# Designing a minibinder against a cyanobacterial plasmid stabilization protein

The binder covered a surface made of two helices and a neighboring strand edge on its target, a plasmid stabilization system protein from Cyanobacteriota. The helices offered hydrophobic side chains bordered by polar ones, and the strand offered backbone groups for hydrogen bonding. A structure prediction model produced every structure and binding outcome described here, and none was measured.

Target sequence: MRVTYLSVAVLDLAEIRSYIAVDTPDTAQQIGNQLAQAINRLSTFPNLGKPGRVEGTRELITPKLGRTAYVIVYRIRLERIEVLRVLSGMRDIDQILEEEFPNEEN

Starting binder, 73 residues: DEEEDEEFIEGLLFIDDFMFGDNPDEELLIEFDSLEEFERIVDSFKKYIERNGPSPKYIAVYKKLLKQLKRAQ

Backbone model:
């Protein structure tokens, strides 16, 4: 299946690269390779992630890459994988997704 | 805004270099909010190449964006 990215997911990736590259540019390249490998597996195995916090989404949690794991929030369409967000495990992901997709129970 | 566009362009280069793996036939597909935003990013990428100099990687990503823009028009 083809992989597409929302604009905000591209910015998530740029932020990750920029954050890591401040200290160790070679580490940013290595983590980028590992993130790419994780996302690319979704083209072959769309259900590799678990059902996501937001209805209709899935979440692929990477192994620890450097100091943290990453959460790839994605959606399966008929003929493509849509990457919605790529979020560092050091962030408050529950809050980020709750603000973007408010839950009526709150 | 040159600084915000440069950040996005660096994200695109990050995606292409690491996200598409060993499949060279896979196109870089970005879902922009509008055609205007897409056109602005493509123009900003051209300026990025002028500032930083051409390289095979920069040209390849720019061509992928142009191909996607032409299909959106």
């Amino acid at each position: 299946m083809r992989v597409t990215y929302l604009s905000v997911a591209v910015l998530d990736l740029a932020e990750i690269r920029s954050y890591i590259a401040v200290d160790t540019p070679d580490t940013a390249q290595q983590i980028g390779n590992q993130l790419a490998q994780a996302i690319n597996r979704l083209s072959t195995f769309p259900n590799l992630g678990k059902p996501g916090r937001v209805e209709g989404t899935r979440e692929l949690i990477t192994p620890k890459l450097g100091r943290t794991a990453y959460v790839i929030v994605y959606r399966i369409r008929l003929e493509r994988i849509e990457v919605l967000r790529v979020l560092s495990g050091m962030r408050d992901i529950d809050q980020i997704l709750e603000e973007e997709f408010p839950n009526e129970e709150n | 805004d040159e600084e915000e566009d440069e950040e996005f362009i660096e994200g695109l280069l990050f995606i292409d270099d690491f996200m598409f793996g060993d499949n060279p036939d896979e196109e870089l597909l970005i879902e922009f909010d509008s055609l205007e935003e897409f056109e602005r990013i493509v123009d900003s990428f051209k300026k990025y190449i002028e500032r930083n100099g051409p390289s095979p990687k920069y040209i390849a990503v720019y061509k992928k964006l142009l191909k996607q823009l032409k299909r959106a028009q």

At the start, the binder's first helix laid F8, L12, F14, I15, F18 and M19 against the target's helices. Binder loop residues L29, I30 and E31 ran beside the strand containing target Y5. Each trial mutated the running best, initially the starting design. All mutations were in the binder, and target residues are labeled as such.

## 1. E10->Q + M19->W

In the first helix, E10 grazed target R17, while M19 rested on target L13, A36 and I39. The double mutant was about level with the starting design by the score and was not kept.

Q10 lightly touched target A14 and R17. W19 hydrogen-bonded to target Y5 and N40 but left target L13, and binder I15 and I30 lost target V10. Gains and losses may have canceled.

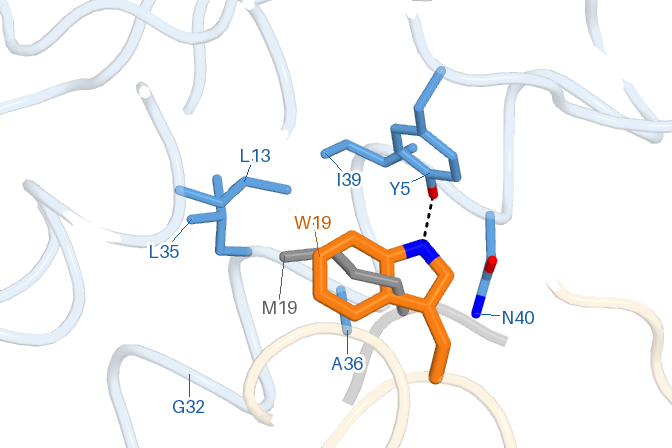
M19->W beside target Y5, L13, A36, I39 and N40, with the old side chain gray, the new one orange and target residues blue. Here and below, any dashes link polar atoms that lie close in one sampled model; only those that persist from model to model count as bonds in the text.

## 2. L12->W + M19->L

L12 sat against target V10, and M19, two helical turns away, against target L13, A36 and I39. By the score, this pair was inferior to the running best.

The binder shifted on the target. W12 found no stable partner, and L19 reached only target A36. Tryptophan may have been too bulky, or branched leucine too short to replace methionine, but the trial could not separate these possibilities.

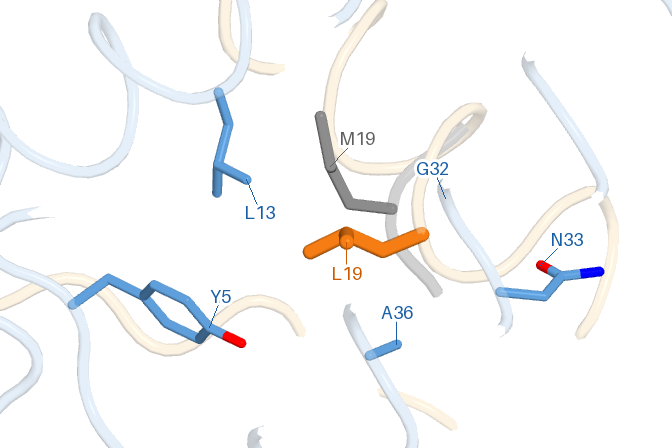
M19->L near target L13, G32 and A36, with the old binder superimposed on the new pose.

## 3. F8->W

F8, early in the first helix, covered target S7, V10 and L11. Tryptophan proved inferior by the score.

W8 kept all three partners and added a hydrogen bond to the backbone of target S7, while binder I30 lost target V10. The larger ring may have disturbed nearby packing by more than a hydrogen bond could repay.

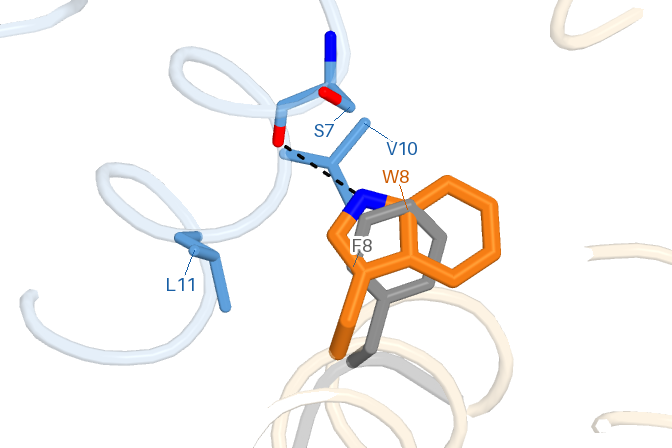
F8->W against target S7, V10 and L11.

## 4. E26->Q

The loop residue E26 had no lasting contact with the target. Its neutral counterpart was superior by the score, and E26->Q entered the running best.

Q26 had no consistent partner in this model either. Elsewhere, binder F18 traded target G32 for target A28 and a backbone hydrogen bond to target Q29, while binder M19 traded target I39 for G32. Removing a charge from an acidic loop may have eased internal repulsion, though no direct contact explained the gain.

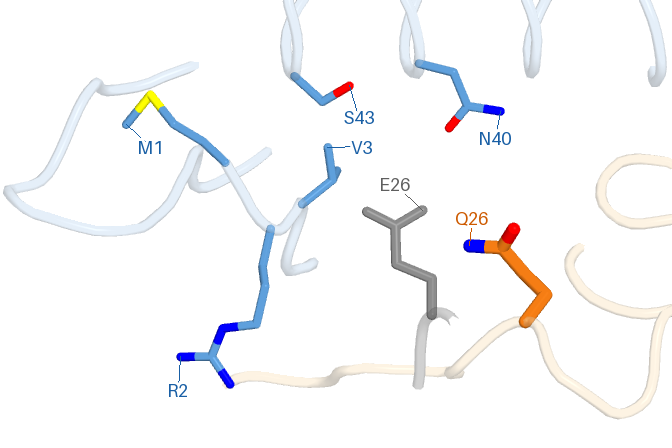
E26->Q with target M1, R2, V3, N40 and S43.

## 5. L12->R

L12 made a hydrophobic contact with target V10. With arginine there, the design was far inferior by the score.

The variant could not be placed reliably on the target, so its contacts were unknown. A likely cause was the cost of pulling a charged group out of water onto a nonpolar surface.

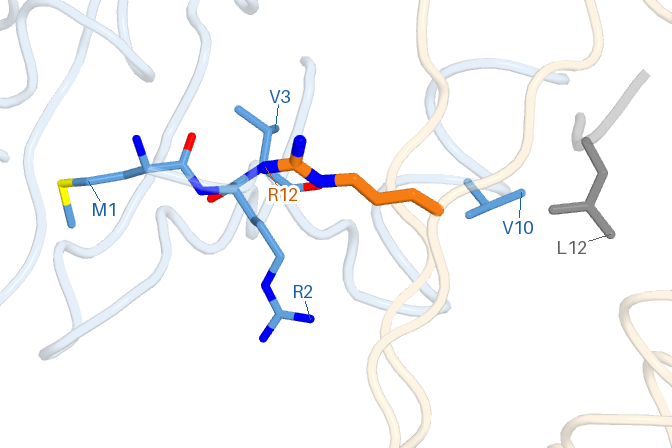
L12->R near target M1, R2, V3 and V10, with the variant overlaid on the earlier design's pose.

## 6. L29->V

In the loop, L29 lay against target R2 and T4 and shared a backbone hydrogen bond with target Y5. The valine variant was inferior by the score.

V29 preserved all these interactions, so the contacts left the result unexplained. Being one carbon shorter, valine may have covered the same strand surface less fully.

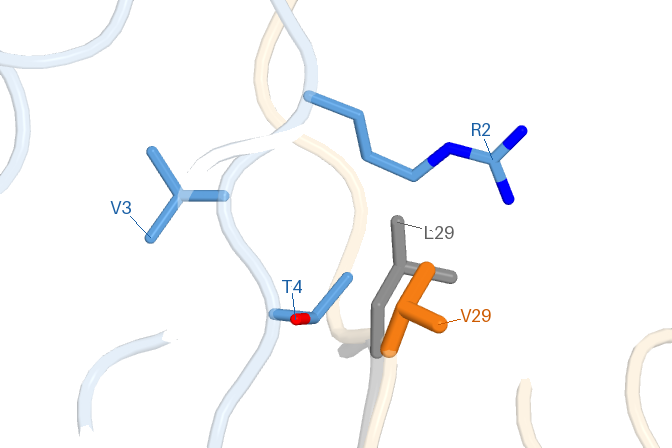
L29->V beside target R2, V3 and T4.

## 7. E37->R

E37, in the binder's second helix, only brushed target S7. Reversing its charge gave a design that was inferior by the score.

R37 made a glancing contact with target L11. Binder E27 gained a salt bridge to target R2, but binder F18 lost its hydrogen bond to target Q29, and binder M19 lost target L13. With so little contact at position 37, the effect was probably indirect.

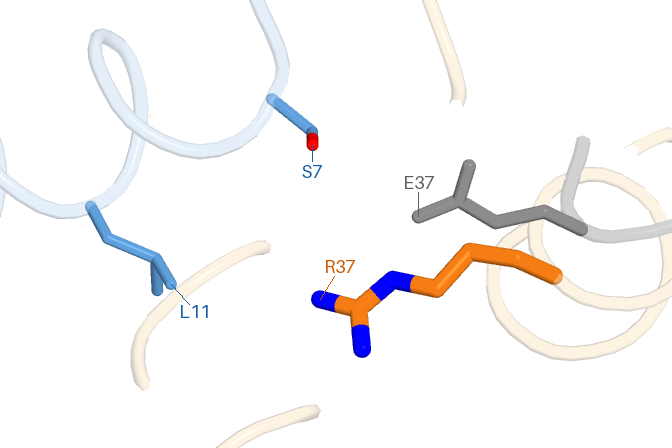
E37->R near target S7 and L11.

## 8. E31->V

The loop residue E31 touched target T4 and L6, hydrogen-bonded to T4 and formed a salt bridge with target R80, although it lay near the like charge of target E82. Its backbone paired with target Y5. By the score, valine was inferior.

V31 retained the backbone pairing and the contact with target L6, but lost target T4 and R80. Those polar interactions apparently mattered more than relief from the neighboring negative charge.

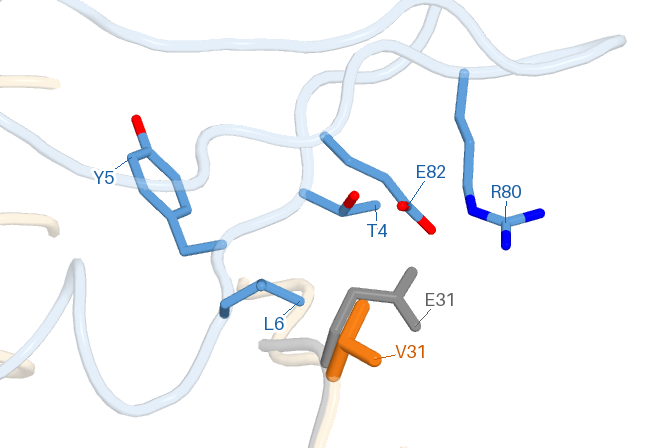
E31->V among target T4, Y5, L6, R80 and E82.

## 9. E31->Y

Tyrosine next replaced the same glutamate, whose side chain linked target T4 and R80. This variant was also inferior by the score.

Y31 leaned on target L6 and made backbone hydrogen bonds with target Y5 and S7. Its hydroxyl replaced neither bond of the carboxylate, which again suggested that the site preferred an acid.

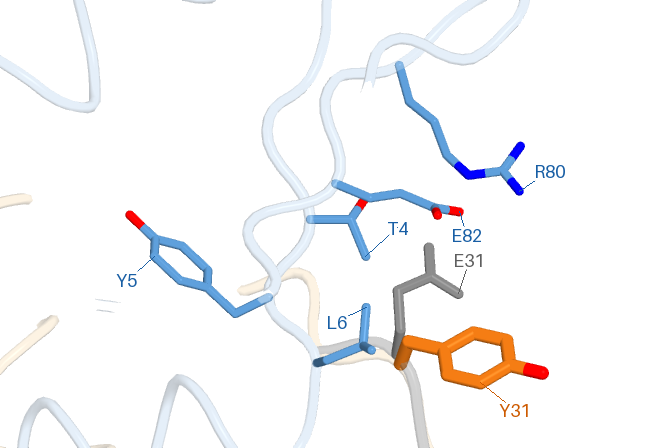
E31->Y among target T4, Y5, L6, R80 and E82.

## 10. E4->D + L29->A

E4, near the start of the first helix, skimmed target L11, while L29 covered target R2 and T4. Shortening both left the design far inferior by the score.

D4 still skimmed target L11. A29 kept target T4 and the backbone bond to target Y5 but no longer reached target R2. Reduced strand coverage would fit trial 6, although aspartate, a poorer helix former than glutamate, could have contributed.

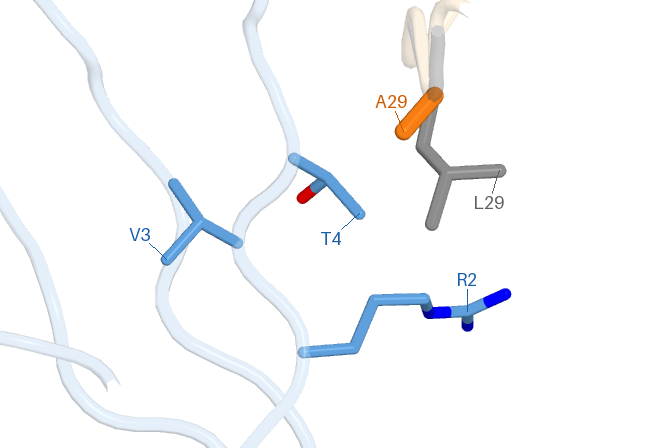
L29->A beside target R2, V3 and T4.

## 11. L29->V + E31->M

Both loop residues paired with the backbone of target Y5, with L29 contacting target R2 and T4, and E31 bonding to target T4 and R80. The combination was far inferior to the running best by the score.

V29 kept leucine's partners. M31 lay against target L6 and E82 and added a backbone bond to target S7, but lost glutamate's side-chain bonds. Since V29 alone had been unfavorable, as had other replacements of E31, two penalties may have accumulated.

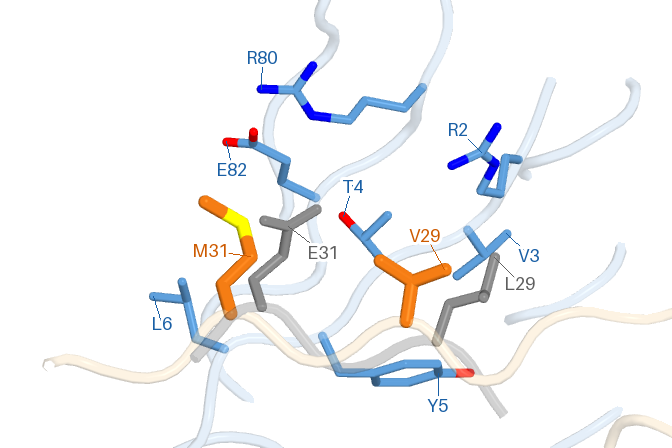
L29->V + E31->M along target R2, T4, Y5, L6, R80 and E82.

## 12. I30->Y

Between those loop positions, I30 touched target V10 in the running best. Tyrosine here was far inferior by the score.

Y30 contacted target Y5 instead. Binder F18 lost its hydrogen bond to target Q29, while binder E10 gained a salt bridge with target R17. A compact aliphatic side chain probably fitted between the target's strand and helix better than a long aromatic one.

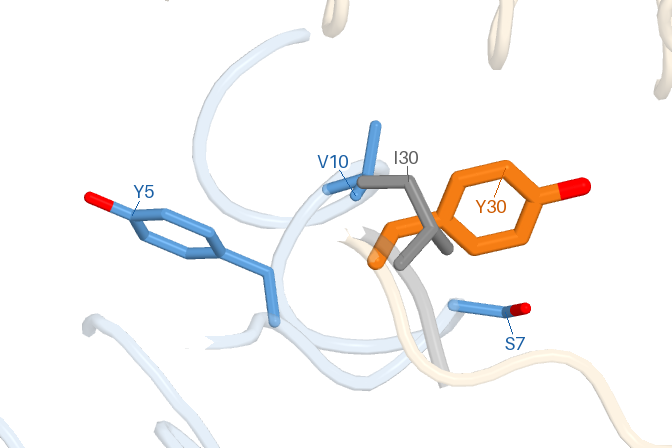
I30->Y near target Y5, S7 and V10.

## 13. F8->M + F18->M

Toward opposite ends of the first helix, F8 covered target S7, V10 and L11, and F18 met target A28 and Q29, with a backbone hydrogen bond to the latter. The pair was superior by the score, and both mutations joined E26->Q in the running best.

The methionines kept those contacts, and new backbone bonds linked binder M18 to target N33 and binder E31 to target S7. Flexible side chains may have let the binder settle more closely than rigid rings did. Neither mutation was tested alone, so the credit belonged to the pair.

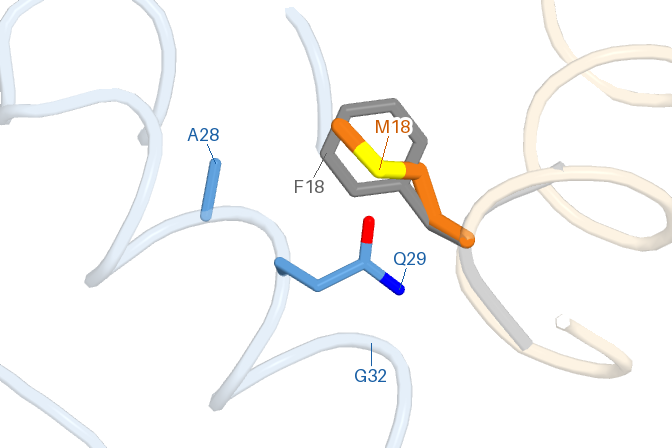
F18->M against target A28, Q29 and G32.

## 14. F14->D

From the first helix, F14 spanned target L13, R17 and G32. The aspartate variant came out inferior by the score.

D14 touched only target R17. Binder D17 gained a salt bridge to that arginine and binder M18 picked up target L13 and R17, but binder M19 lost target L35. Charge pairing seemingly could not replace a ring that covered both target helices.

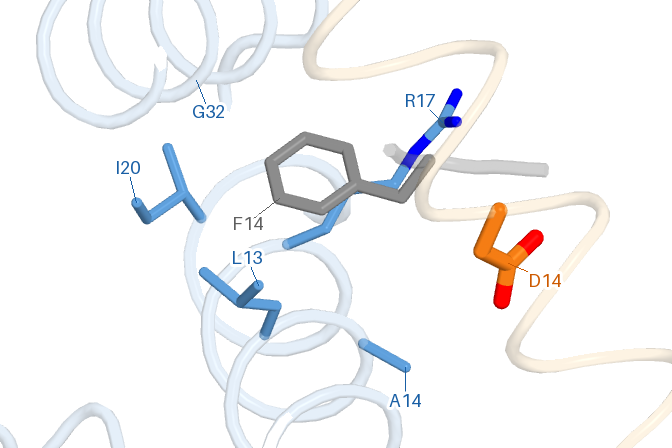
F14->D near target L13, A14, R17, I20 and G32.

## 15. E10->Q

E10 lay at the rim of the interface, in marginal contact with target A14 and R17. By the score, glutamine was superior, and it was carried into the running best.

Q10 only grazed target A14, and several contacts disappeared, including that of binder I30 with target V10, so the contacts did not explain the gain. Less negative charge on an acidic helix may have helped. W19 could have masked this benefit in trial 1, although the rest of the binder also differed then.

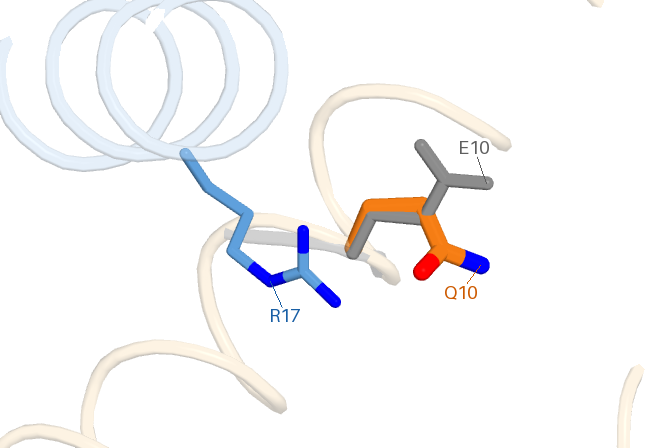
E10->Q beside target R17.

## 16. E7->K

One helical turn earlier, E7 made faint contact with target L11 and A14. The lysine variant was far inferior by the score.

K7 pressed against both and formed a salt bridge with target E15. Farther along, however, binder M18 lost its hydrogen bond to target Q29, and binder M19 lost target L13 and G32. The new attraction may have drawn the helix away from its better seating.

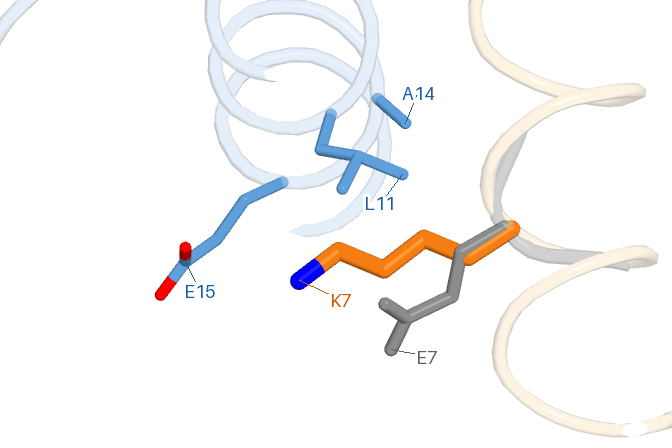
E7->K with target L11, A14 and E15.

## 17. F14->Y

This mutation added a hydroxyl to the ring that lay on target L13, R17 and G32. The result was inferior by the score.

Y14 kept those partners and hydrogen-bonded to the backbone of target A28 and G32. Meanwhile, binder Q26 lost a hydrogen bond to target N40 that was present in the running best. Stripping water from the hydroxyl may have cost more than its new bonds returned.

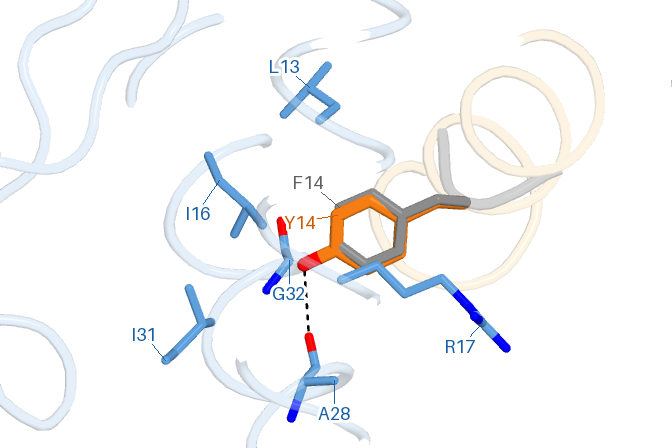
F14->Y among target L13, R17, A28 and G32.

## The final design and the target's preferences

The overall best came from trial 15 and carried F8->M + E10->Q + F18->M + E26->Q. It was far superior to the start by the score, and its interface was predicted with confidence.

Final binder: DEEEDEEMIQGLLFIDDMMFGDNPDQELLIEFDSLEEFERIVDSFKKYIERNGPSPKYIAVYKKLLKQLKRAQ

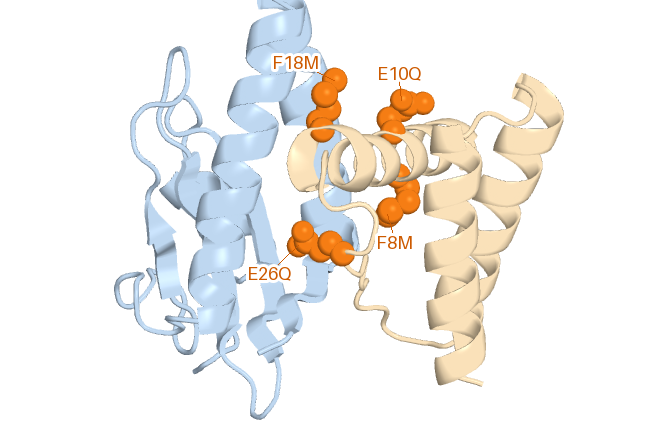
The final complex, with the target pale blue, the binder pale orange and side chains changed from the start as orange spheres.

On the target's helices, the predictions favored a nonpolar binder face: L12 on target V10, I15 on target Y5, V10 and L13, and phenylalanine at position 14 across target L13, R17 and G32. M19 continued this face to target L35 and A36, and flexible methionines were favored as a pair at binder positions 8 and 18.

Along the strand, they favored backbone pairing with target Y5, supported in the binder by leucine at 29, compact isoleucine at 30 and glutamate at 31 to reach target T4 and R80. At the peripheral binder positions 10 and 26, neutral glutamine was preferred to glutamate.

The predictions argued against arginine at binder position 12, polar groups at 14, larger aromatics at 8 or 30, shorter side chains at 29, loss of the acid at 31, and charge reversal at 7 or 37. An added hydrogen bond or salt bridge often failed to improve predicted binding when existing contacts were lost with it.